The starting design was a nanobody against subunit 3 of the actin-related protein 2/3 complex, which nucleates branched actin filaments.

Target sequence: MPAYHSTFLTEESADNRIVGNIVLLPIHSKFRGPAYTPEQEYDIVEEVLDLFRANSFFKNFDINGPADRLLIYGILFVSDCLSKLNKSVNYKEAVKVLNNLSLDSFSLPGDIGFPLNSYFQPPANRNEADLLRSYLQQFRQELADRLLSRIYAGDESTPSKYWLAFTKRRFMNTSL

Starting nanobody: EVQLVESGGGLVQAGGSLRLSCVASGILNEYALMAWYRQPPGNERDWVATIVRILTNYADSVKGRFTVSRDNAKNTLYLQMNSLEPEDTATYYCWDEYYKIWGQGTLVTVSS

Predicted complex (target, then binder):
């Protein structure tokens, strides 16, 4: 079974913004940030969550374009979120933990600490770096929020075993 | 405990169509990956198609001819097979990744 690539690779929009070689896809969001709102209901945030389990086993992932880079980033962030949880953490505690993680400082492509510099191009200038940082901040917050909903949908006291089975997985042998 | 039962197989002439169903005895996880595999006579089990939510993926040999879908209200996975070829002759199995279970299989025979 081959790895899943982003379905947004084939979407073309005059309004799509690219920083380096990442596309800043529209998302539905309740969080402040620069992302545009998409016309369709299905967005890259849902796609990350839907493809997380299918892709999390791959050490090598062929990148077919800018949407795949955003997908990769999202999968790595979801993996980081899961690493902060265990079966003893209830919904209220998980919200606090993942909110802190989503708002924590993070590296961008080009920074010494960024794990996938060989596959990602840095922002061309300070304005693009600021845009990318603000977009990824919004993206991380939305991912964390929707992930929490999936993990605790059936029981706020106990996280889903279906999700926790992946707390030790290292997609592409790396972490954010 | 949860069981998967495939149906809809049979004998069909080349160029024909069949629709396979895979009914679960319990509630399917909406977010779980489900798949169709097939085992041609005397060969290993080959991947055919995968669905997770609205996302689908297909083996090159069936792309454009087969369509996988699911109906969560009915706990059922479907495989619509069009433009069937003799090489599509196999026992078809459904797989549920959440429960990690296989169905018993349904035989499809495509005659020339």
């Amino acid at each position: 079974m081959p790895a899943y690539h982003s379905t947004f690779l084939t979407e073309e929009s005059a309004d799509n913004r690219i920083v380096g070689n990442i596309v800043l896809l529209p998302i539905h969001s309740k969080f402040r940030g620069p992302a545009y709102t998409p016309e369709q209901e299905y967005d890259i945030v849902e796609e990350v969550l839907d493809l997380f389990r299918a892709n999390s086993f791959f050490k090598n992932f062929d990148i077919n374009g800018p949407a795949d880079r955003l997908l990769i980033y999202g999968i790595l962030f979801v993996s980081d979120c899961l690493s902060k949880l265990n079966k003893s953490v209830n919904y209220k505690e998980a919200v606090k933990v993942l909110n802190n993680l989503s708002l924590d400082s993070f590296s961008l492509p080009g920074d010494i600490g960024f794990p996938l510099n060989s596959y990602f191009q840095p922002p061309a200038n300070r304005n693009e770096a600021d845009l990318l940082r603000s977009y990824l901040q919004q993206f991380r917050q939305e991912l964390a929020d929707r992930l929490l909903s999936r993990i605790y949908a059936g029981d706020e006291s106990t996280p889903s075993k279906y999700w926790l089975a992946f707390t030790k997985r290292r997609f592409m042998n790396t972490s954010l | 405990e949860v069981q998967l039962v495939e149906s809809g197989g049979g004998l069909v002439q080349a160029g024909g169509s069949l629709r396979l169903s895979c009914v679960a005895s319990g509630i399917l996880n909406e977010y779980a990956l489900m798949a169709w595999y097939r085992q041609p006579p005397g060969n290993e089990r080959d991947w055919v198609a995968t669905i997770v939510r609205i996302l689908t993926n297909y083996a090159d040999s069936v792309k454009g001819r087969f369509t996988v879908s699911r109906d969560n209200a009915k706990n059922t996975l479907y495989l619509q097979m069009n433009s069937l070829e003799p090489e599509d002759t196999a026992t078809y199995y459904c797989w549920d990744e959440y429960y990690k279970i296989w169905g018993q299989g349904t035989l499809v025979t495509v005659s020339s």

Numbering runs sequentially along each chain, rather than by an antibody scheme. Every structure and outcome here was computed, and none was measured.

The nanobody sat across several target helices and nearby loops. Its CDR2 lay against the target's Y4, Y42, D50 and L51, while CDR1 and CDR3 met at the target's Y162, and framework W47 covered the target's M1 and P2. Both chains have an R53: the binder's paired with the target's E46 and D50, and the target's with the binder's E97. Each mutant was compared with the parent sequence, meaning the best design so far.

## Mutant 1: positions 31, 32 and 53

The first mutant changed Y to Q at position 31 and A to L at 32 in CDR1, and R to N at 53 in CDR2. Y31 had leaned on target R150, both CDR1 residues had touched target Y162, and R53 had bridged to the target's acidic pair.

Predicted affinity was lower. Q31 made no lasting contact, L32 only grazed Y162, and N53 offered a hydrogen bond to D50 in place of the salt bridges. Any of these losses could have contributed.

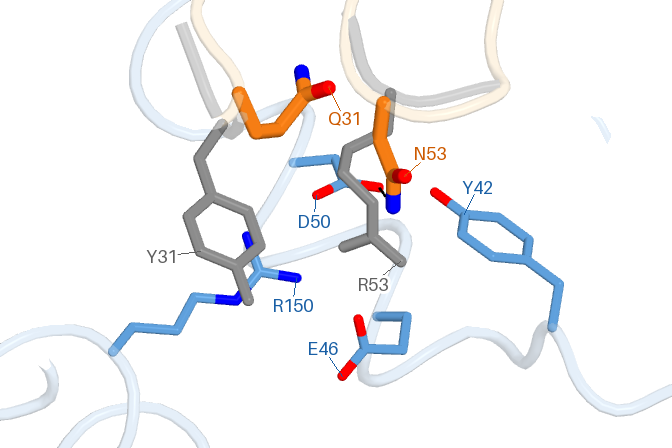
R to N at 53 and Y to Q at 31 near target E46, D50 and R150, with old side chains gray, new ones orange and target residues blue. Only one of the repeated predictions is pictured each time, with dashes for its possible hydrogen bonds; the discussion ignores those that don't recur across predictions.

## Mutant 2: position 97

In CDR3, E to D at position 97 shortened the acid that paired with target R53.

This was predicted to improve binding, and the mutant became the parent sequence. The salt bridge remained, so the contacts did not explain the gain, though a shorter side chain may lose less freedom on binding.

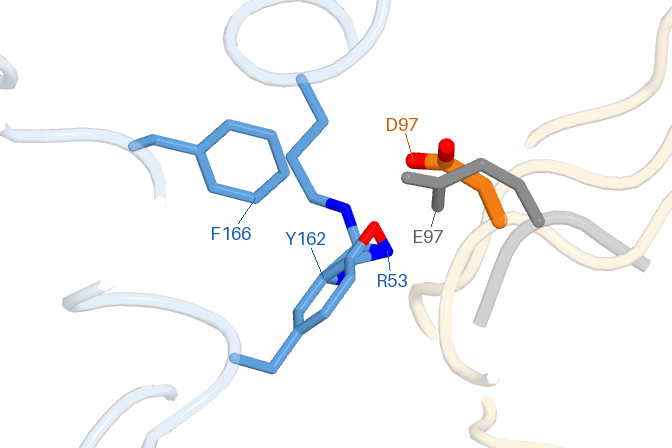
E to D at 97, with target R53, Y162 and F166.

## Mutant 3: position 32

A to G at position 32 removed a CDR1 methyl group that, in the new parent, had no consistent target contact.

Predicted binding was essentially unchanged, and the parent stayed. Glycine was equally disengaged, suggesting that the methyl had contributed little.

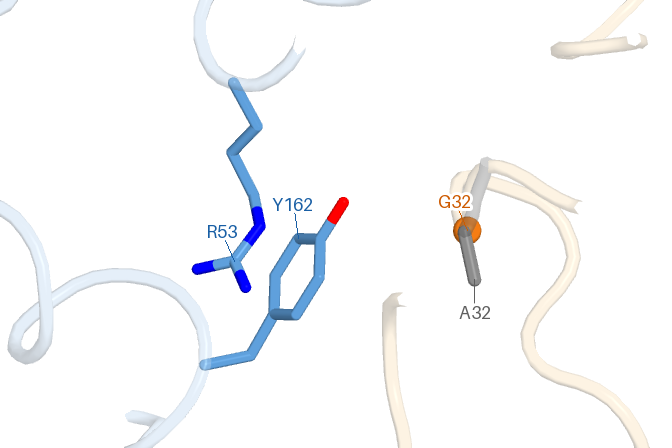
A to G at 32, with target R53 and Y162.

## Mutant 4: position 97

D to K at position 97 reversed the charge facing target R53.

The predicted loss was large, and the nanobody could not be placed reliably. Lysine presumably turned attraction to the arginine into repulsion.

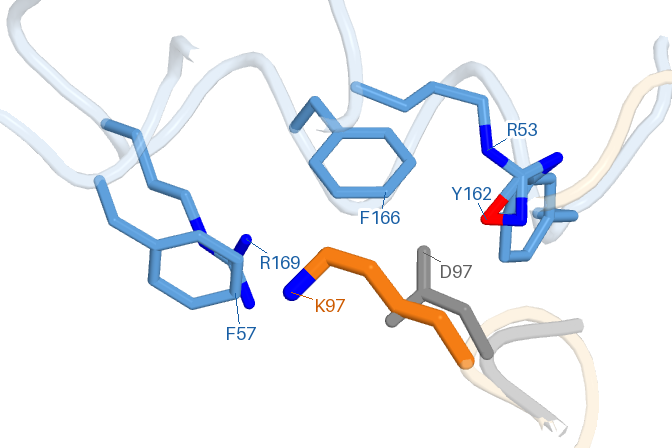
D to K at 97, overlaid on the parent's pose, with target R53, F57 and Y162.

## Mutant 5: position 97

D to M at position 97 gave target R53 a neutral, hydrophobic neighbor instead of its salt-bridge partner.

Predicted affinity fell sharply, with no dependable binding geometry. Since methionine is uncharged, losing the acid appeared sufficient to do the damage.

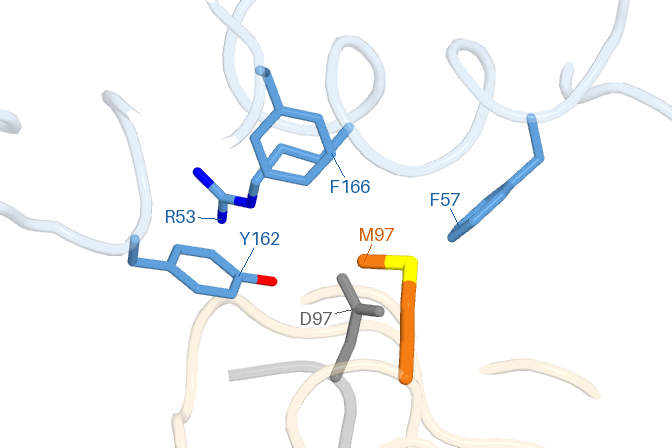
D to M at 97, with target R53, F57 and Y162.

## Mutant 6: position 98

Y to F at position 98 took the hydroxyl off the CDR3 ring resting against target Y162.

The mutation was predicted to be harmless, but did not displace the parent. F98 kept the contact, although binder L33 left target M1. The hydroxyl seemed dispensable.

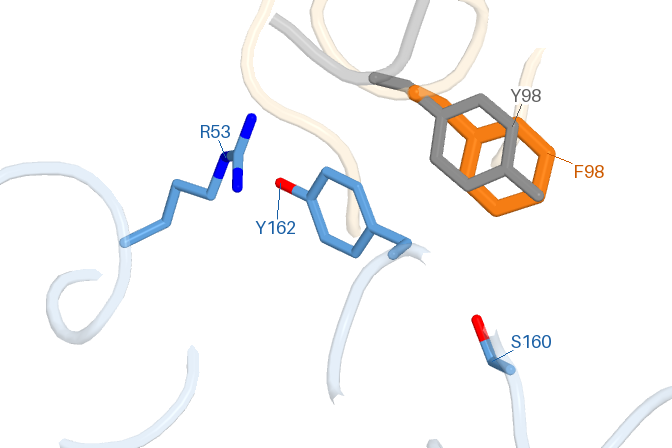
Y to F at 98, with target R53, S160 and Y162.

## Mutant 7: positions 32, 33 and 100

This mutant combined A to Q at position 32, L to A at 33 and K to Q at 100. A32 had been unengaged, L33 had covered target M1 and A54, and K100 in CDR3 had brushed target F166.

Predicted binding was reduced. Q32 reached target Y162 and Q100 target F57, but A33 only skimmed the surface, and binder W47 and N57 lost contacts with target M1 and Y4, respectively. Weaker packing there may have outweighed the additions, which included backbone hydrogen bonds from binder Y31 and Y98.

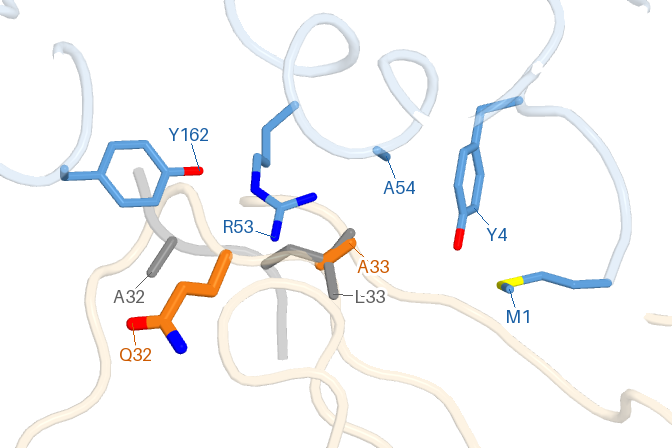
L to A at 33 and A to Q at 32, with target M1, Y4, A54 and Y162.

## Mutant 8: positions 32, 52 and 100

Next came A to G at position 32, V to L at 52 and K to D at 100. Only V52, in CDR2, had made firm contact, against target D50.

The combination was predicted to be very harmful, leaving the placement uncertain. G32 had been tolerated alone, so suspicion fell on the leucine's shape, the charge reversal, or both.

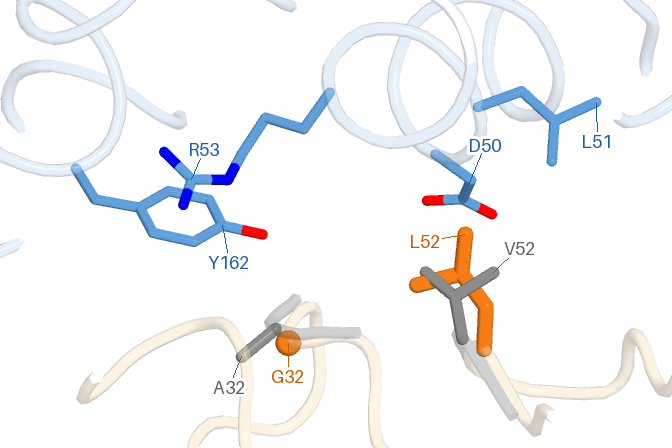
V to L at 52 and A to G at 32, with target D50, L51 and Y162.

## Mutant 9: position 53

R to V at binder position 53 replaced the residue that bridged to target E46 and D50 while lying near the like-charged target R150.

A large predicted loss followed, and no convincing complex emerged. Valine cannot form salt bridges, which evidently mattered more than any relief from repulsion.

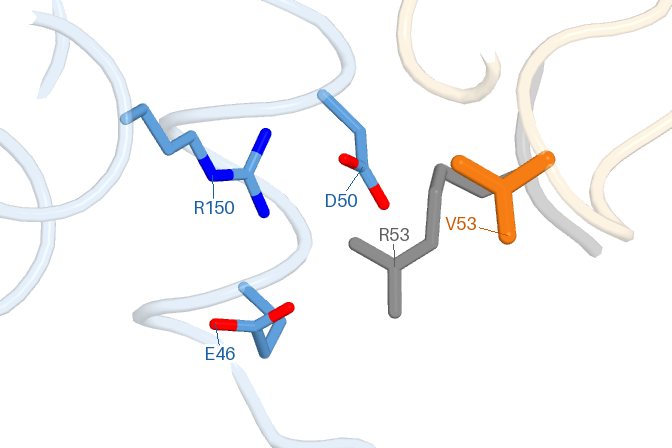
R to V at 53, overlaid on the parent's pose, with target E46, D50 and R150.

## Mutant 10: positions 97, 98 and 100

CDR3 received D to S at position 97, Y to R at 98 and K to V at 100. The old residues had paired with target R53, rested on Y162 and grazed F166, respectively.

Predicted affinity was far lower, without a trustworthy pose. Losing the acid might have sufficed, although R98 also put positive charge near target R53.

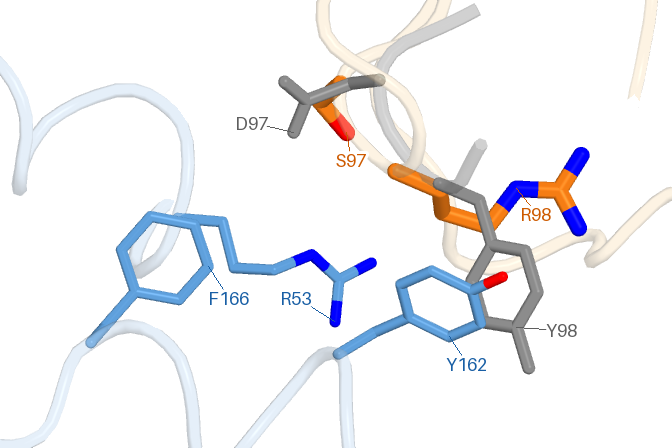
D to S at 97 and Y to R at 98, with target R53, Y162 and F166.

## Mutant 11: positions 55, 57 and 100

Here L to N at position 55 and N to L at 57, both in CDR2, joined K to V at 100. L55 had nestled against target Y42 and L51, N57 against Y4, and K100 lightly against F166.

Together they were predicted to impair binding. L57 still met Y4, as binder L33 and W47 now did, but N55 and V100 made only glancing contacts. Losing the leucine's hydrophobic packing at 55 was a plausible, unisolated cause.

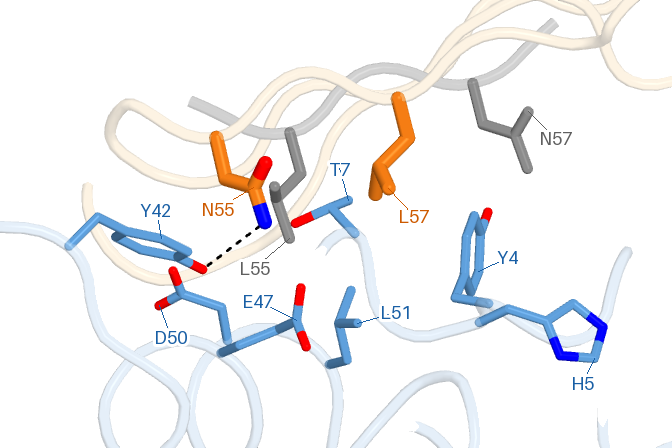
L to N at 55 and N to L at 57, with target Y4, Y42 and L51.

## Mutant 12: position 54

I to L at position 54 moved the branch point of a CDR2 side chain lying against target Y42.

The result was a predicted loss. Leucine did not hold that contact, suggesting that shape mattered as well as hydrophobicity.

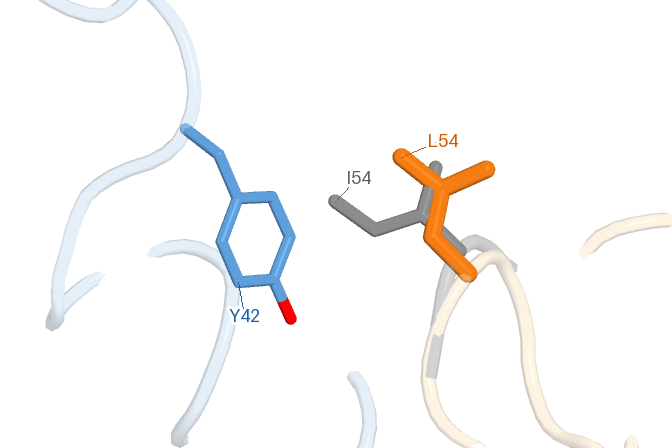
I to L at 54, with target Y42.

## Mutant 13: positions 50, 53 and 97

This mutant carried T to N at position 50, R to P at 53 and D to P at 97. T50 in CDR2 had touched target M1 and hydrogen-bonded to Y4, while the others had supplied the salt bridges.

Predicted binding was greatly reduced, and the pose was unresolved. Removing both charged anchors probably explained this, leaving the effect of N50 unknown.

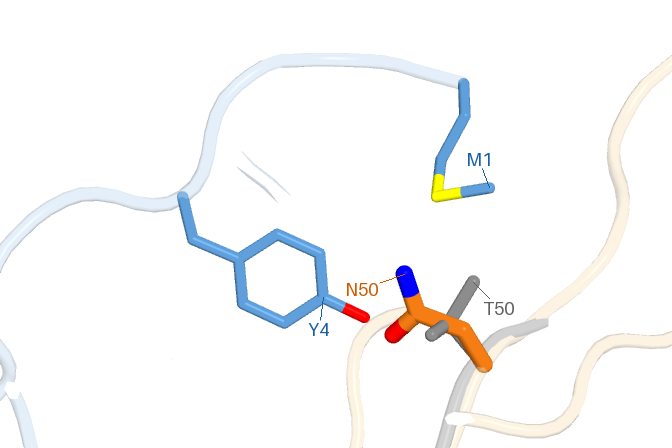
T to N at 50, overlaid on the parent's pose, with target M1 and Y4.

## Mutant 14: position 97

D to P at position 97, the partner of target R53, was then tried alone.

It was predicted to be severely harmful, again with no reliable placement. Proline might have strained the loop, but it also lacked the negative charge, like lysine and methionine.

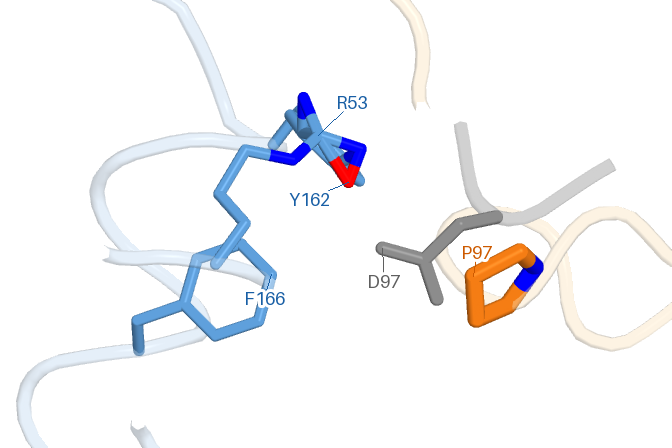
D to P at 97, overlaid on the parent's pose, with target R53, Y162 and F166.

## Mutant 15: position 52

V to M at position 52 lengthened the side chain pressed against target D50.

Predicted affinity dropped steeply, and no credible pose was found. The site may have been too tight for a long, unbranched residue.

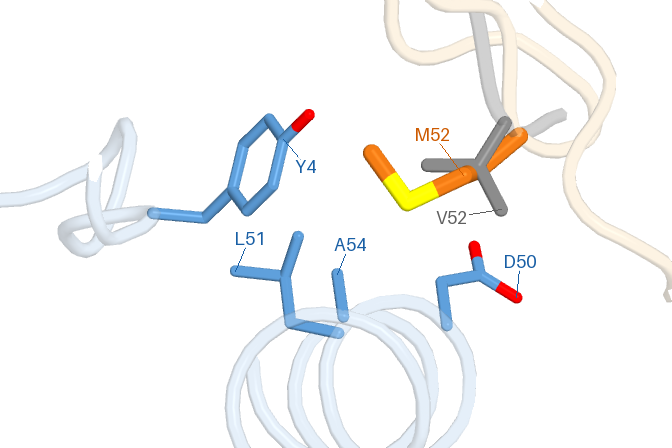
V to M at 52, with target Y4, D50, L51 and A54.

## Mutant 16: position 54

I to R at position 54 exchanged the hydrophobic neighbor of target Y42 for a charged one.

This was predicted to impair binding. Arginine still lay against Y42, so the contacts gave no clear reason; as with leucine, the fit may have been poorer.

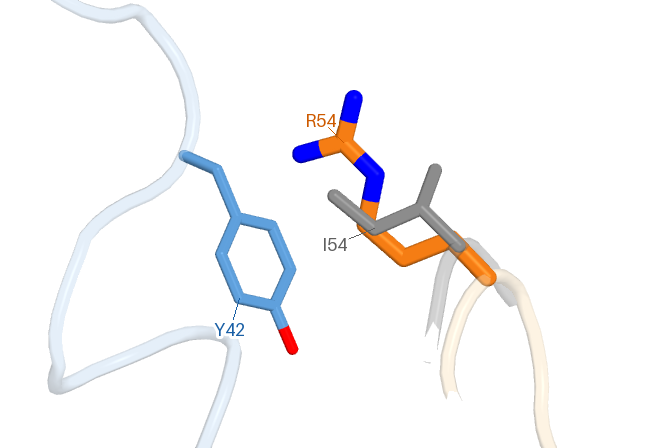
I to R at 54, with target Y42.

## Mutant 17: positions 54, 57 and 98

I to Y at position 54, N to S at 57 and Y to I at 98 altered the residues touching target Y42, Y4 and Y162, respectively.

The predicted loss was severe, and the nanobody's position uncertain. With packing against all these tyrosines potentially disturbed, no single mutation could be blamed.

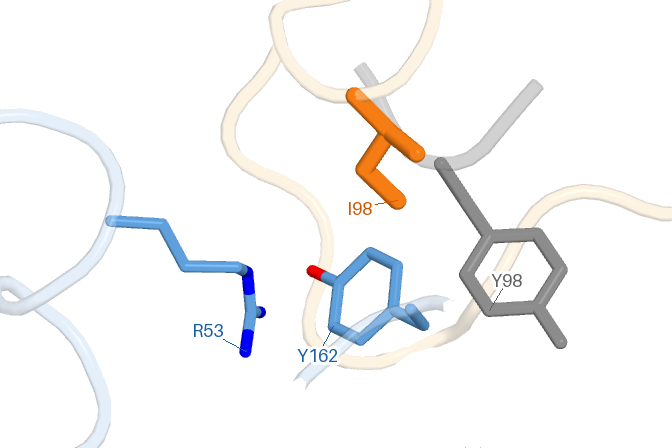
Y to I at 98, with target R53 and Y162.

## Mutant 18: positions 32, 52 and 57

A to G at position 32 accompanied V to I at 52 and N to F at 57. A32 had been unengaged, V52 had met target D50, and N57 target Y4.

Predicted binding was greatly improved, making this the parent sequence. Binder F57 spread across target Y4, T7 and L51, I52 stayed against D50, and G32 brushed Y162. Binder L33 shifted from target A54 to Y4, and W47 left M1. The ring probably buried more surface, while isoleucine preserved valine's branching near the backbone, but their contributions were not separated.

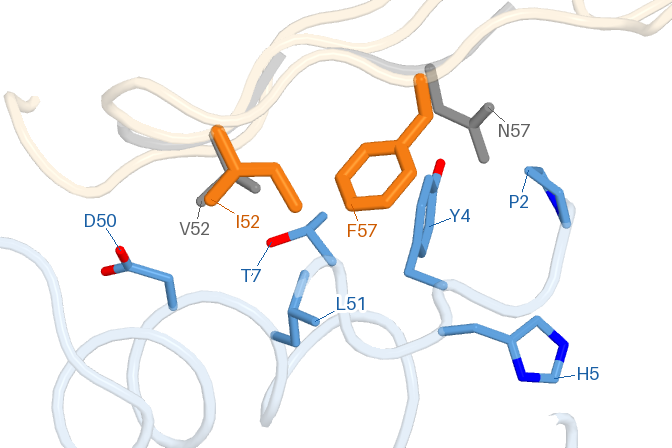
N to F at 57 and V to I at 52, with target Y4, T7, D50 and L51.

## What the predictions favored

The best design was mutant 18, carrying G32, I52, F57 and D97. Its predicted affinity was far higher than the starting design's, though the modelled interface was only moderately confident.

Final nanobody: EVQLVESGGGLVQAGGSLRLSCVASGILNEYGLMAWYRQPPGNERDWVATIIRILTFYADSVKGRFTVSRDNAKNTLYLQMNSLEPEDTATYYCWDDYYKIWGQGTLVTVSS

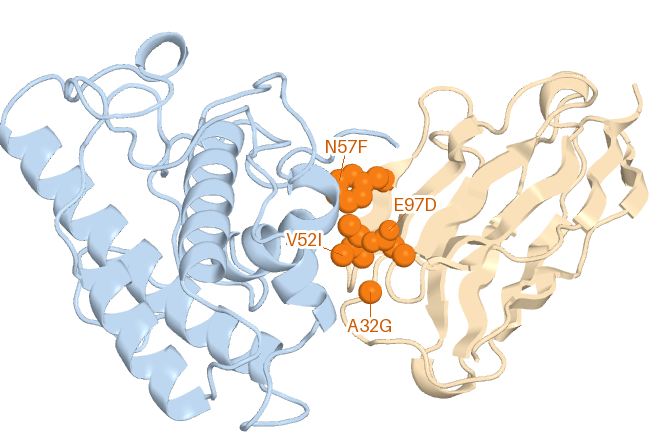
The final complex, with the target pale blue, the binder pale orange and side chains differing from the start as orange spheres.

The predictions favored two charged anchors: arginine at binder position 53 for target E46 and D50, and an acid, preferably aspartate, at 97 for target R53. Around them, they favored close hydrophobic packing: valine or isoleucine at 52 against target D50, isoleucine at 54 against Y42, and tyrosine or phenylalanine at 98 against Y162. Evidence from combined mutations also supported phenylalanine at 57, leucine at 33 and 55, and tyrosine at 31, while 32 accepted alanine or glycine. The changes to avoid were removing either anchor's charge, putting methionine at 52, and swapping isoleucine at 54 for leucine or arginine.